# Substitutions in a nanobody against a 4Fe-4S ferredoxin-type protein

A tyrosine on a strand near the N-terminus marks this site on a 4Fe-4S ferredoxin-type domain-containing protein. Around it lie helices, loops and several lysines. The structures and binding outcomes here are all predictions, with no experimental measurements behind them.

Target sequence: MPKYGLLIDYDFCTGCHVCEVACKQEHNRPPGDWGIHVMEVEPKIAGGKLYYFPFPTDHCNLCGKRIAKGLQPACVQHCQANVMKFGKIEELINYIQGKTKTVLWVPH

Starting nanobody: QLQLVESGGGLVQAGGSMRLSCAASGSIIDYPVGWHRQAPGKQRELVAAIFDDVTDYDDSVKGRFTISRDNTKNTVYLQMNSLKVEDTAVYYCARHDYIDNRWSYWGQGTQVTVSS

This is the structural model for those sequences.
């Protein structure tokens, strides 16, 4: 049973792409290999607002080595808008209450 | 409130081995747990950590120390081999809290003294 995930409140994502760079540097990923990739949803499709969505990919491993050392996943630590949270699924669910446009992503 | 209790410390000769235990009064299975040490006059440092099946070690102890966990006993261990005088310190176990992003629960520590 999966135990951990990322909570992503994309309503406030600014599209800075720092999460992408942080993940690449942490895992020494080559060009074109994304552990997380920021997607853009244009206003015409999304009700008049430009949205950015940090999308974790199948390459995401939740930064187990960082977590073991008491660090956050690289994308979480470097997100300036603080839109991502790592934790246990059962604890993260408590942070969804009262939020909109928030996604709980579970890798396995 | 979660309590952590270290045991297994004492005096040992250089080159010897020692096993430390960290017993928890509540769940530690799903959280990072780390062994930290503080030598006299030095800052506390993380020497070994475990999260799920992932372990990590400080370079100064890599290959000599092994962290493990027994989930049925809610206990984390530190096996210390090939001990050196510079390993002398008070050893603490701690559990990391993801939400507060800090080591939130600490034991009282156990003294390890390595004599030459």
């Amino acid at each position: 049973m999966p135990k951990y995930g990322l909570l992503i409140d994309y309503d406030f994502c600014t599209g800075c792409h720092v999460c992408e760079v942080a993940c690449k540097q942490e895992h020494n990923r080559p060009p074109g290999d994304w552990g997380i990739h920021v997607m853009e949803v244009e206003p015409k499709i999304a009700g008049g607002k430009l949205y950015y969505f940090p999308f974790p990919t199948d390459h995401c491993n939740l930064c187990g080595k960082r977590i073991a050392k008491g660090l956050q996943p690289a994308c979480v630590q470097h997100c300036q808008a603080n839109v991502m949270k790592f934790g246990k699924i059962e604890e993260l669910i408590n942070y969804i209450q009262g939020k909109t446009k928030t996604v709980l992503w579970v890798p396995h | 409130q979660l309590q952590l209790v270290e045991s297994g410390g004492g005096l040992v000769q250089a080159g010897g081995s020692m096993r430390l235990s960290c017993a928890a009064s509540g769940s530690i299975i799903d959280y990072p747990v780390g062994w930290h040490r503080q030598a006299p006059g030095k800052q506390r440092e993380l020497v070994a950590a475990i999260f799920d099946d992932v372990t990590d070690y400080d370079d100064s102890v890599k290959g000599r120390f092994t962290i493990s966990r027994d989930n049925t006993k809610n206990t984390v261990y530190l096996q210390m081999n090939s001990l050196k005088v510079e390993d002398t310190a008070v050893y603490y176990c701690a559990r990391h809290d993801y939400i507060d992003n800090r080591w939130s629960y600490w034991g009282q520590g156990t003294q390890v003294t390595v004599s030459s």

Each mutant is made from, and compared with, the working design: the best so far, initially the starting nanobody. Substituted residues always belong to the binder.

## Y98W and W103H

In CDR3, Y98 lies against target Y4, F86, G87 and K88, and W103 against target K69 and G70. What if they become tryptophan and histidine?

Predicted affinity decreases. No reliable pose emerges, so contacts cannot show which substitution is responsible.

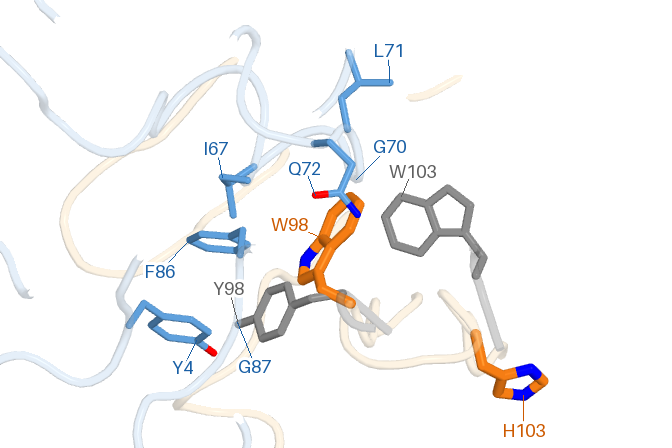
Y98W and W103H near target Y4, G70 and F86, with old side chains gray, new ones orange and target residues blue. These views use one predicted model apiece and draw its polar contacts as dashes; the text counts only contacts that most of the models share.

## Y98R and W103K

What if the same aromatic residues, which touch target F86, K88 and K69, become arginine and lysine?

The mutant ranks far worse and has no dependable pose. It plausibly suffers from losing ring packing while adding positive charge near target lysines.

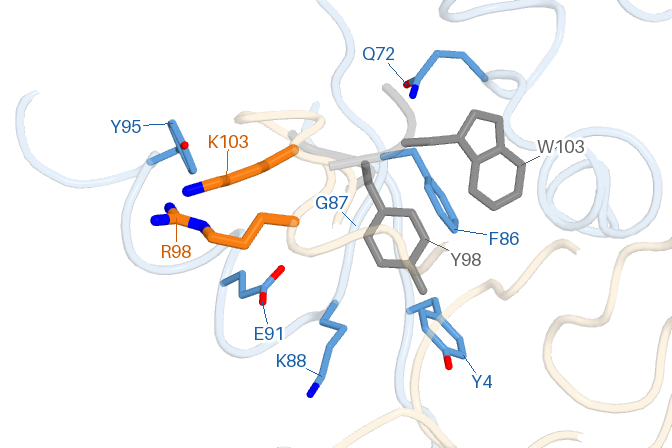
Y98R and W103K, overlaid on the earlier design's pose, near target Y4, F86 and K88.

## P32L

P32 in CDR1 rests on I67 and A68 of a target helix. How does leucine fare?

Predicted affinity increases, and P32L joins the working design. L32 touches only target A68, while binder Y98 gains a hydrogen bond to the target I67 backbone and binder D30 loses its salt bridge to target K88. Replacing the rigid proline may let the interface settle differently.

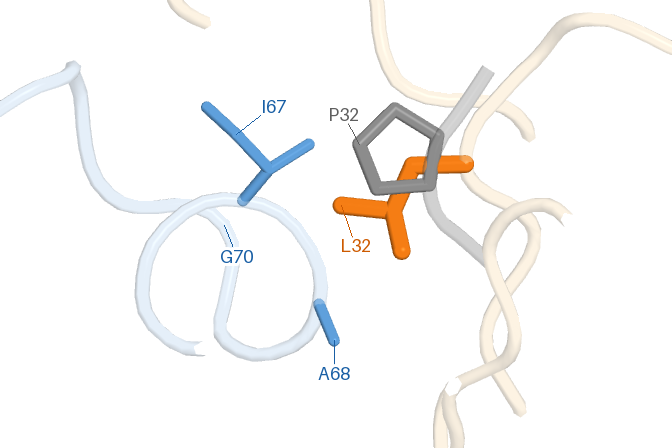
P32L beside target I67, A68 and G70.

## F51P and Y98F

F51 in CDR2 covers target M1, Y4 and I67, while Y98 now meets target I67, G70 and F86. What do proline and phenylalanine do?

Predicted affinity is much lower. P51 makes no lasting contact, whereas F98 keeps its packing but loses the hydrogen bond to target I67. Lost nonpolar contact at 51 is the likelier cause, though it is not isolated.

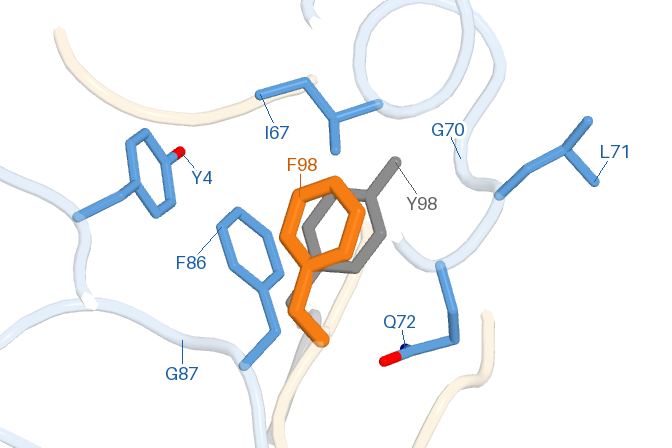
Y98F among target Y4, I67 and F86.

## Y98W

Y98 bonds to the target I67 backbone and, through its own backbone, to target Q72. What does tryptophan alone change?

The ranking is about the same, and tyrosine stays. W98 keeps the bond to target Q72, touches Y4, I67 and F86, and bonds to the L71 backbone instead of I67. One aromatic side chain apparently stands in for another.

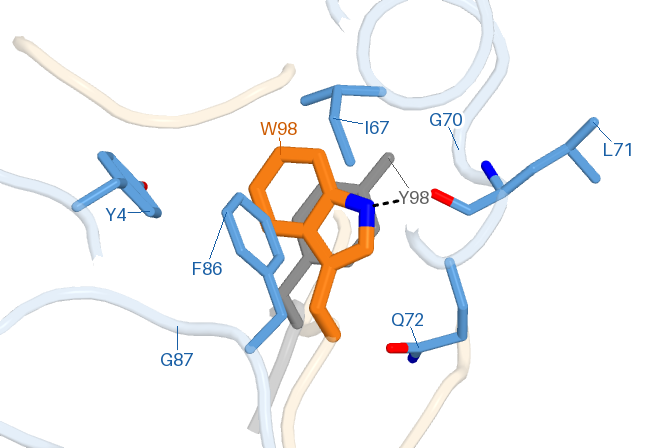
Y98W among target Y4, L71, Q72 and F86.

## D30N and Y98S

D30 in CDR1 forms a salt bridge with target K3, and Y98 sits against target I67 and F86. What comes of asparagine and serine?

The pair is computed to be strongly unfavorable, and the pose is uncertain. Removing both a charge and a large ring may leave too little to anchor the binder.

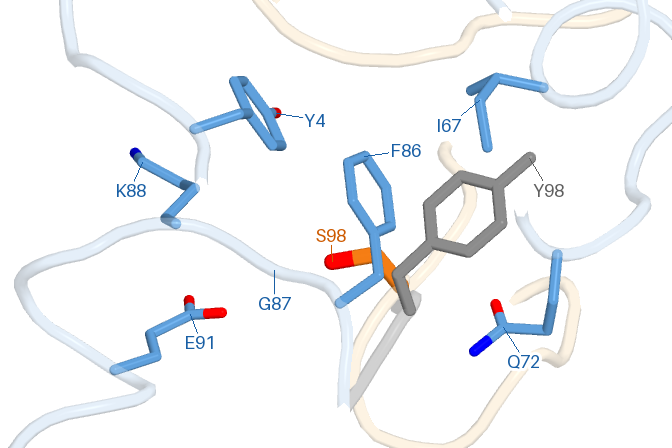
Y98S near target Y4, I67 and F86.

## D30N and Y98R

Suppose D30, the partner of target K3, again becomes asparagine, while arginine replaces Y98 beside target F86?

Predicted affinity decreases sharply, with no trustworthy pose. Arginine is large, but its flexible, charged side chain is probably a poor replacement for a ring. D30N may contribute too.

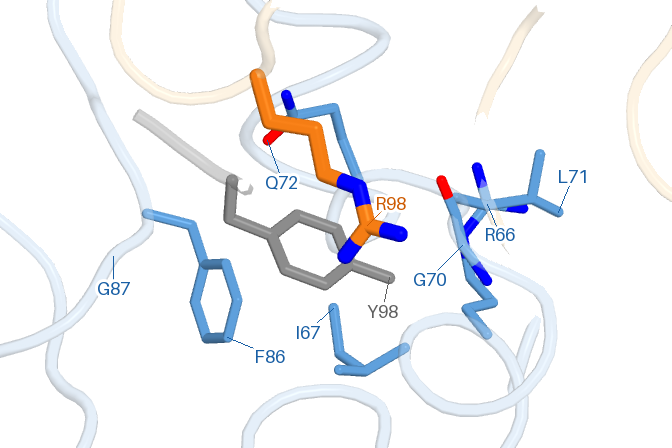
Y98R near target R66, I67 and F86.

## Y98Q

What if glutamine alone takes the place of Y98 against target I67, G70 and F86?

This is expected to hurt greatly. Q98 keeps the backbone hydrogen bond to target Q72 but packs only against F86. The backbone bond thus seems insufficient without a broad ring filling the space.

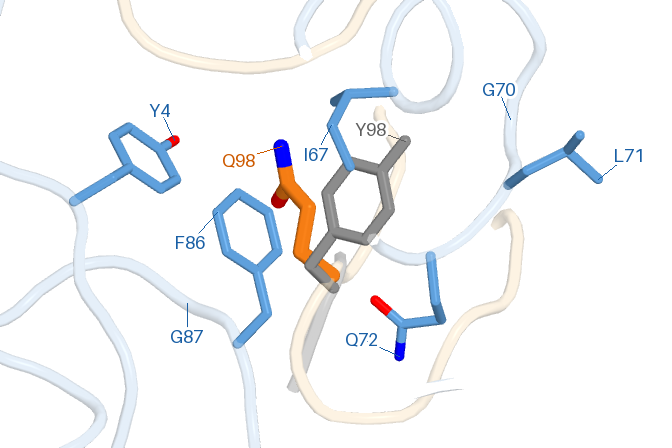
Y98Q among target I67, Q72 and F86.

## D52Y and Y98W

D52 in CDR2 has no stable target contact, while Y98 touches target I67, G70 and F86. How do tyrosine and tryptophan fare?

The mutant ranks better, and both substitutions are carried forward. Y52 lies on target M1, P2 and Y4 and hydrogen-bonds to the P2 backbone, while W98 extends its packing to target L71 and Q72. Since Y98W alone is neutral, the gain likely involves Y52 reaching the N-terminus, alone or in concert with W98.

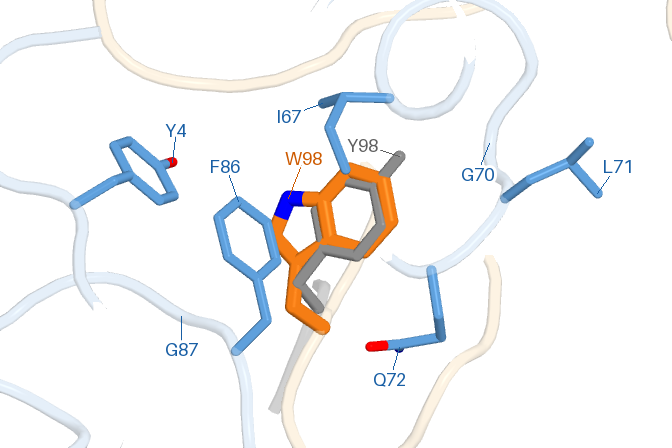
Y98W among target I67, L71, Q72 and F86.

## Y52D and W98F

Y52 covers the target's N-terminus, and W98 spans target I67, G70 to Q72, and F86. What happens with aspartate and phenylalanine?

Predicted affinity is essentially unchanged, so the working design stands. D52 loses the N-terminal contacts, F98 still meets target I67, G70 and F86, and binder Y31 regains a hydrogen bond to target E91. Such shifts may compensate, suggesting that Y52 is not indispensable.

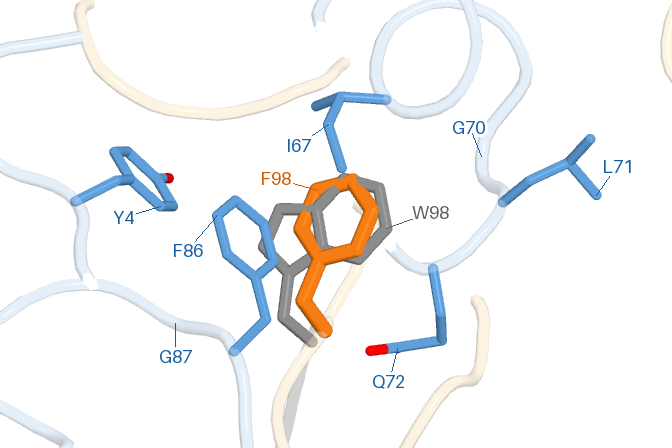
W98F among target I67, G70 and F86.

## H96S and W98V

H96 in CDR3 only grazes target G70, while W98 lies across the target's G70 to Q72 loop. What about the smaller serine and valine?

Together they rank far worse, and the binder cannot be placed reliably. Valine probably fills too little of the ring's space, though H96S may share the blame.

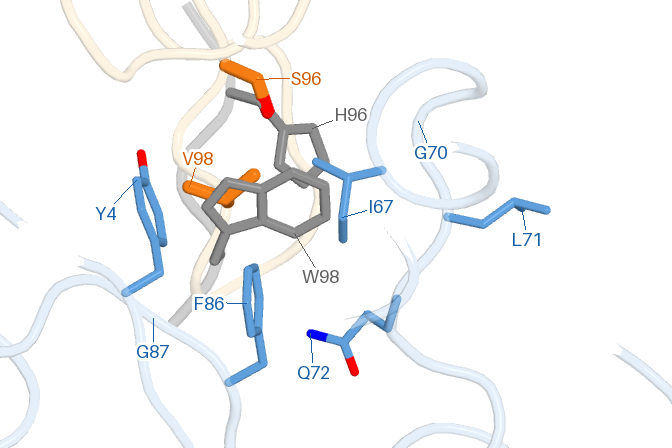
W98V and H96S near target G70, Q72 and F86.

## Y31W and W98I

Y31 in CDR1 leans on and hydrogen-bonds to target K88, and W98 contacts target I67 and F86. What follows from tryptophan and isoleucine?

A large decrease in predicted affinity follows, with no clear pose. Hydrophobicity alone may not suffice at 98, or tryptophan may fit poorly at 31.

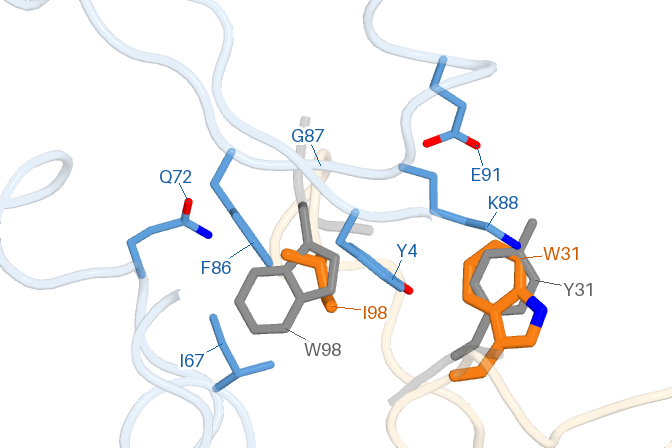
W98I and Y31W near target F86, K88 and E91.

## H96S and W98Y

What if serine replaces H96 at the edge of target G70, while W98, against target I67 and F86, returns to tyrosine?

The combination is computed to be highly unfavorable and yields no reliable pose. Tyrosine serves well at 98 in earlier designs, so suspicion falls on H96S. The histidine's faint contact does not explain this; it may support the shape of CDR3.

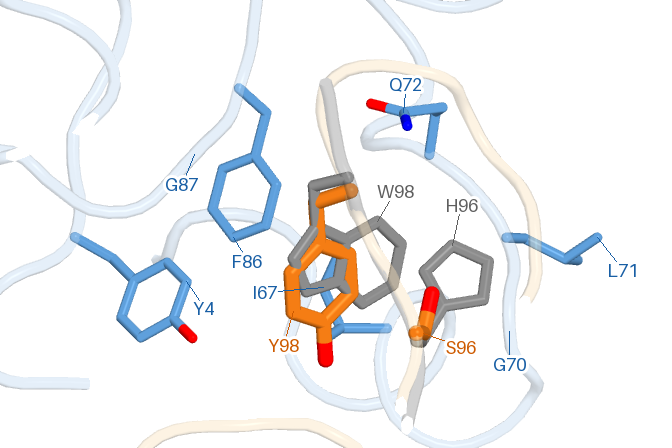
W98Y and H96S near target I67, G70 and F86.

## F51Y and Y52D

F51 touches target M1, Y4 and I67, and Y52 touches target M1, P2 and Y4. How do tyrosine and aspartate compare?

Predicted affinity is far lower. Y51 keeps target Y4 and I67, but neither position now holds M1 or P2. Because D52 is tolerated in other designs, the added hydroxyl at 51 may be unwelcome on this nonpolar patch.

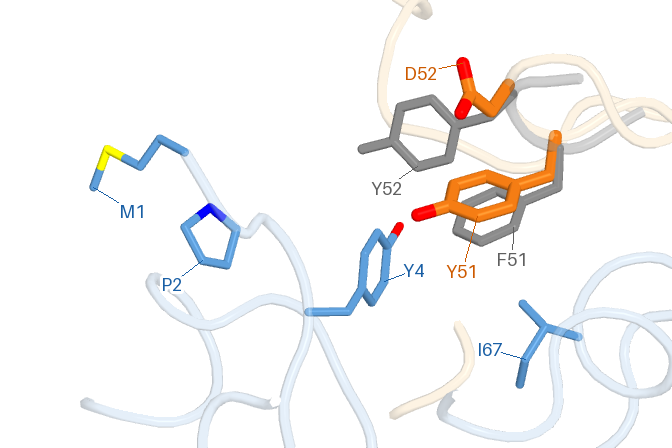
F51Y and Y52D beside target M1, P2, Y4 and I67.

## F51R

What does arginine do in place of F51, against target M1, Y4 and I67?

It is expected to hurt badly. R51 retains only target Y4, and neighboring binder Y52 loses its hold on target P2. A charged group seems ill suited to this nonpolar surface.

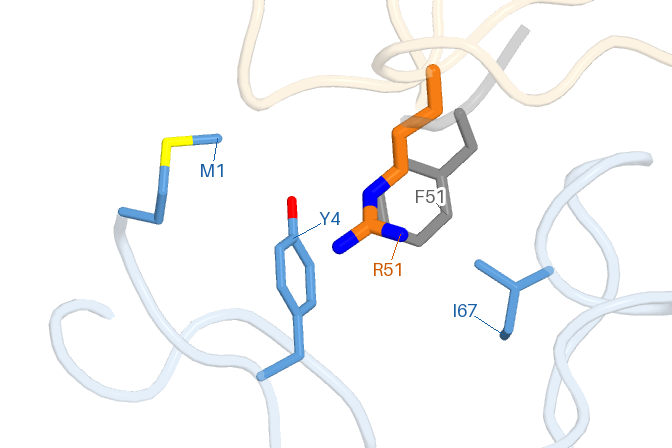
F51R beside target M1, Y4 and I67.

## Y31K and Y52W

Y31 hydrogen-bonds to target K88, and Y52 to the target P2 backbone. What if they become lysine and tryptophan?

The mutant ranks much worse, and its pose is unresolved. K31 could repel target K88, and W52 lacks tyrosine's hydroxyl, but the effects cannot be separated.

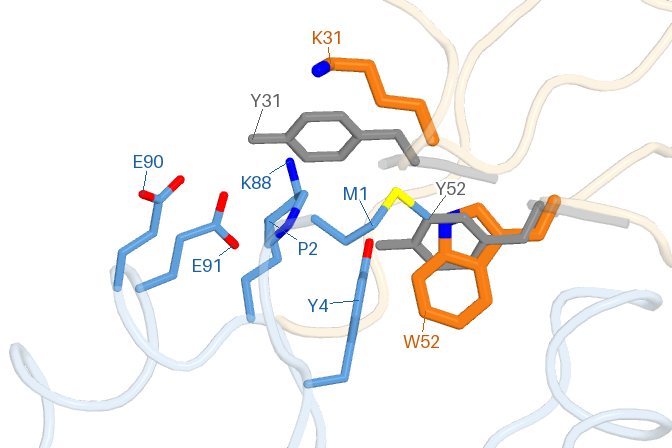
Y52W and Y31K near target M1, P2 and K88.

## Y31W and L32W

Y31 rests on target K88 and L32 on target A68. How does CDR1 fare with tryptophan at both?

Predicted affinity decreases steeply. Adjacent bulky rings might crowd the interface, although there is no dependable pose to confirm it.

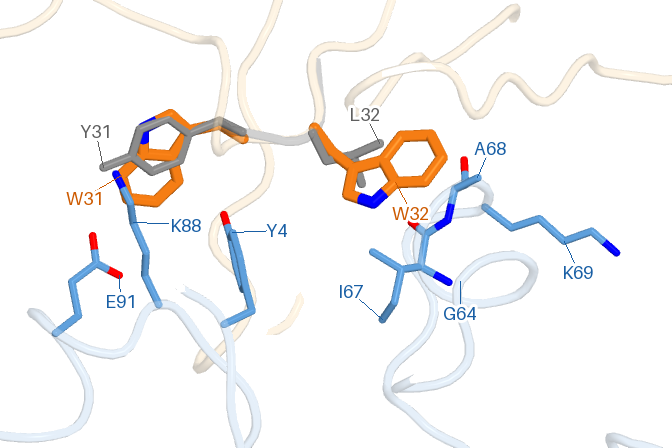
L32W and Y31W, overlaid on the earlier design's pose, near target I67, A68 and K88.

## F51I and T55W

In CDR2, F51 covers target M1, Y4 and I67, while T55 just brushes target A68. What do isoleucine and tryptophan bring?

Predicted affinity is higher, and both enter the working design. I51 touches the same target residues, and W55 still only skims target A68, so the contacts neither explain the gain nor assign it. Position 51 apparently does not require a ring.

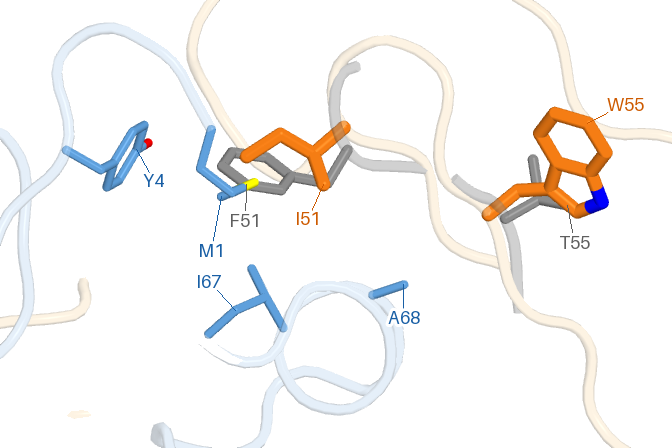
F51I and T55W near target M1, Y4, I67 and A68.

## V54A and W98F

V54 in CDR2 sits on target A68, and W98 contacts target Y4, I67, G70 to Q72, and F86. What if they shrink to alanine and phenylalanine?

The ranking hardly moves, and neither substitution is kept. A54 only grazes target G64 and A68, while F98 keeps target I67, G70, F86 and the backbone bond to Q72. New packing by binder I99 on target K85 and L92 may offset the losses.

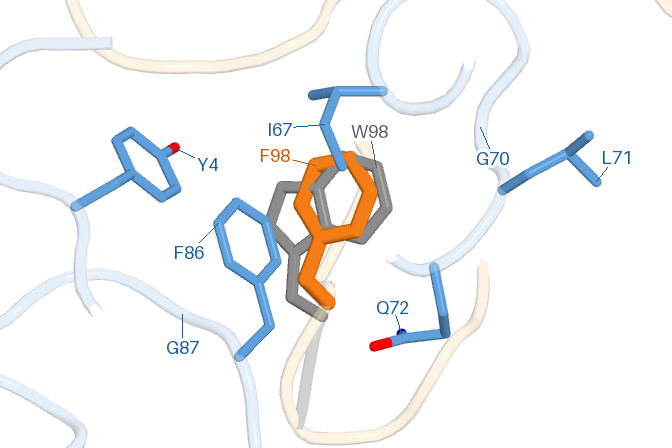
W98F among target I67, G70, Q72 and F86.

## What this target wants from a binder

The best design overall carries P32L, F51I, D52Y, T55W and Y98W. It ranks far better than the start, and its interface is predicted with confidence.

Final sequence: QLQLVESGGGLVQAGGSMRLSCAASGSIIDYLVGWHRQAPGKQRELVAAIIYDVWDYDDSVKGRFTISRDNTKNTVYLQMNSLKVEDTAVYYCARHDWIDNRWSYWGQGTQVTVSS

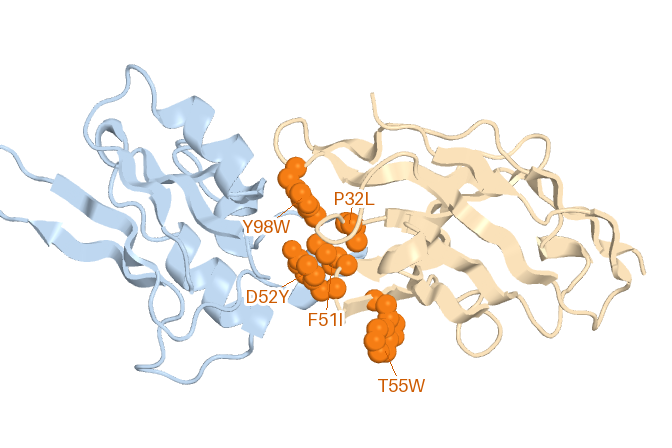
The whole final complex, with the target pale blue, the binder pale orange and side chains that differ from the start as orange spheres.

The predictions favor an aromatic residue at binder position 98, set against target I67 and F86 with its backbone bonded to target Q72. Tyrosine, tryptophan and phenylalanine can all serve. Every mutant without a ring there ranks far worse, although only glutamine is tested alone.

At binder position 51, they favor a substantial nonpolar side chain, isoleucine or phenylalanine, over target M1, Y4 and I67. Leucine is preferred to proline at 32, beside target A68. Tyrosine at 52 adds contact with the target's N-terminus but is not always needed, and the contribution of W55 remains unresolved.

Around this core, the best design keeps binder D30 paired with target K3, binder Y31 on target K88 and binder N101 bonded to target Q72. It also retains H96. The case for keeping D30, Y31 and H96 rests on paired substitutions, and N101 is untested.

The predictions argue against small or non-aromatic residues at 98, against arginine at 51, and more tentatively against proline or tyrosine at 51, adjacent tryptophans in CDR1, and added positive charge facing this lysine-rich surface.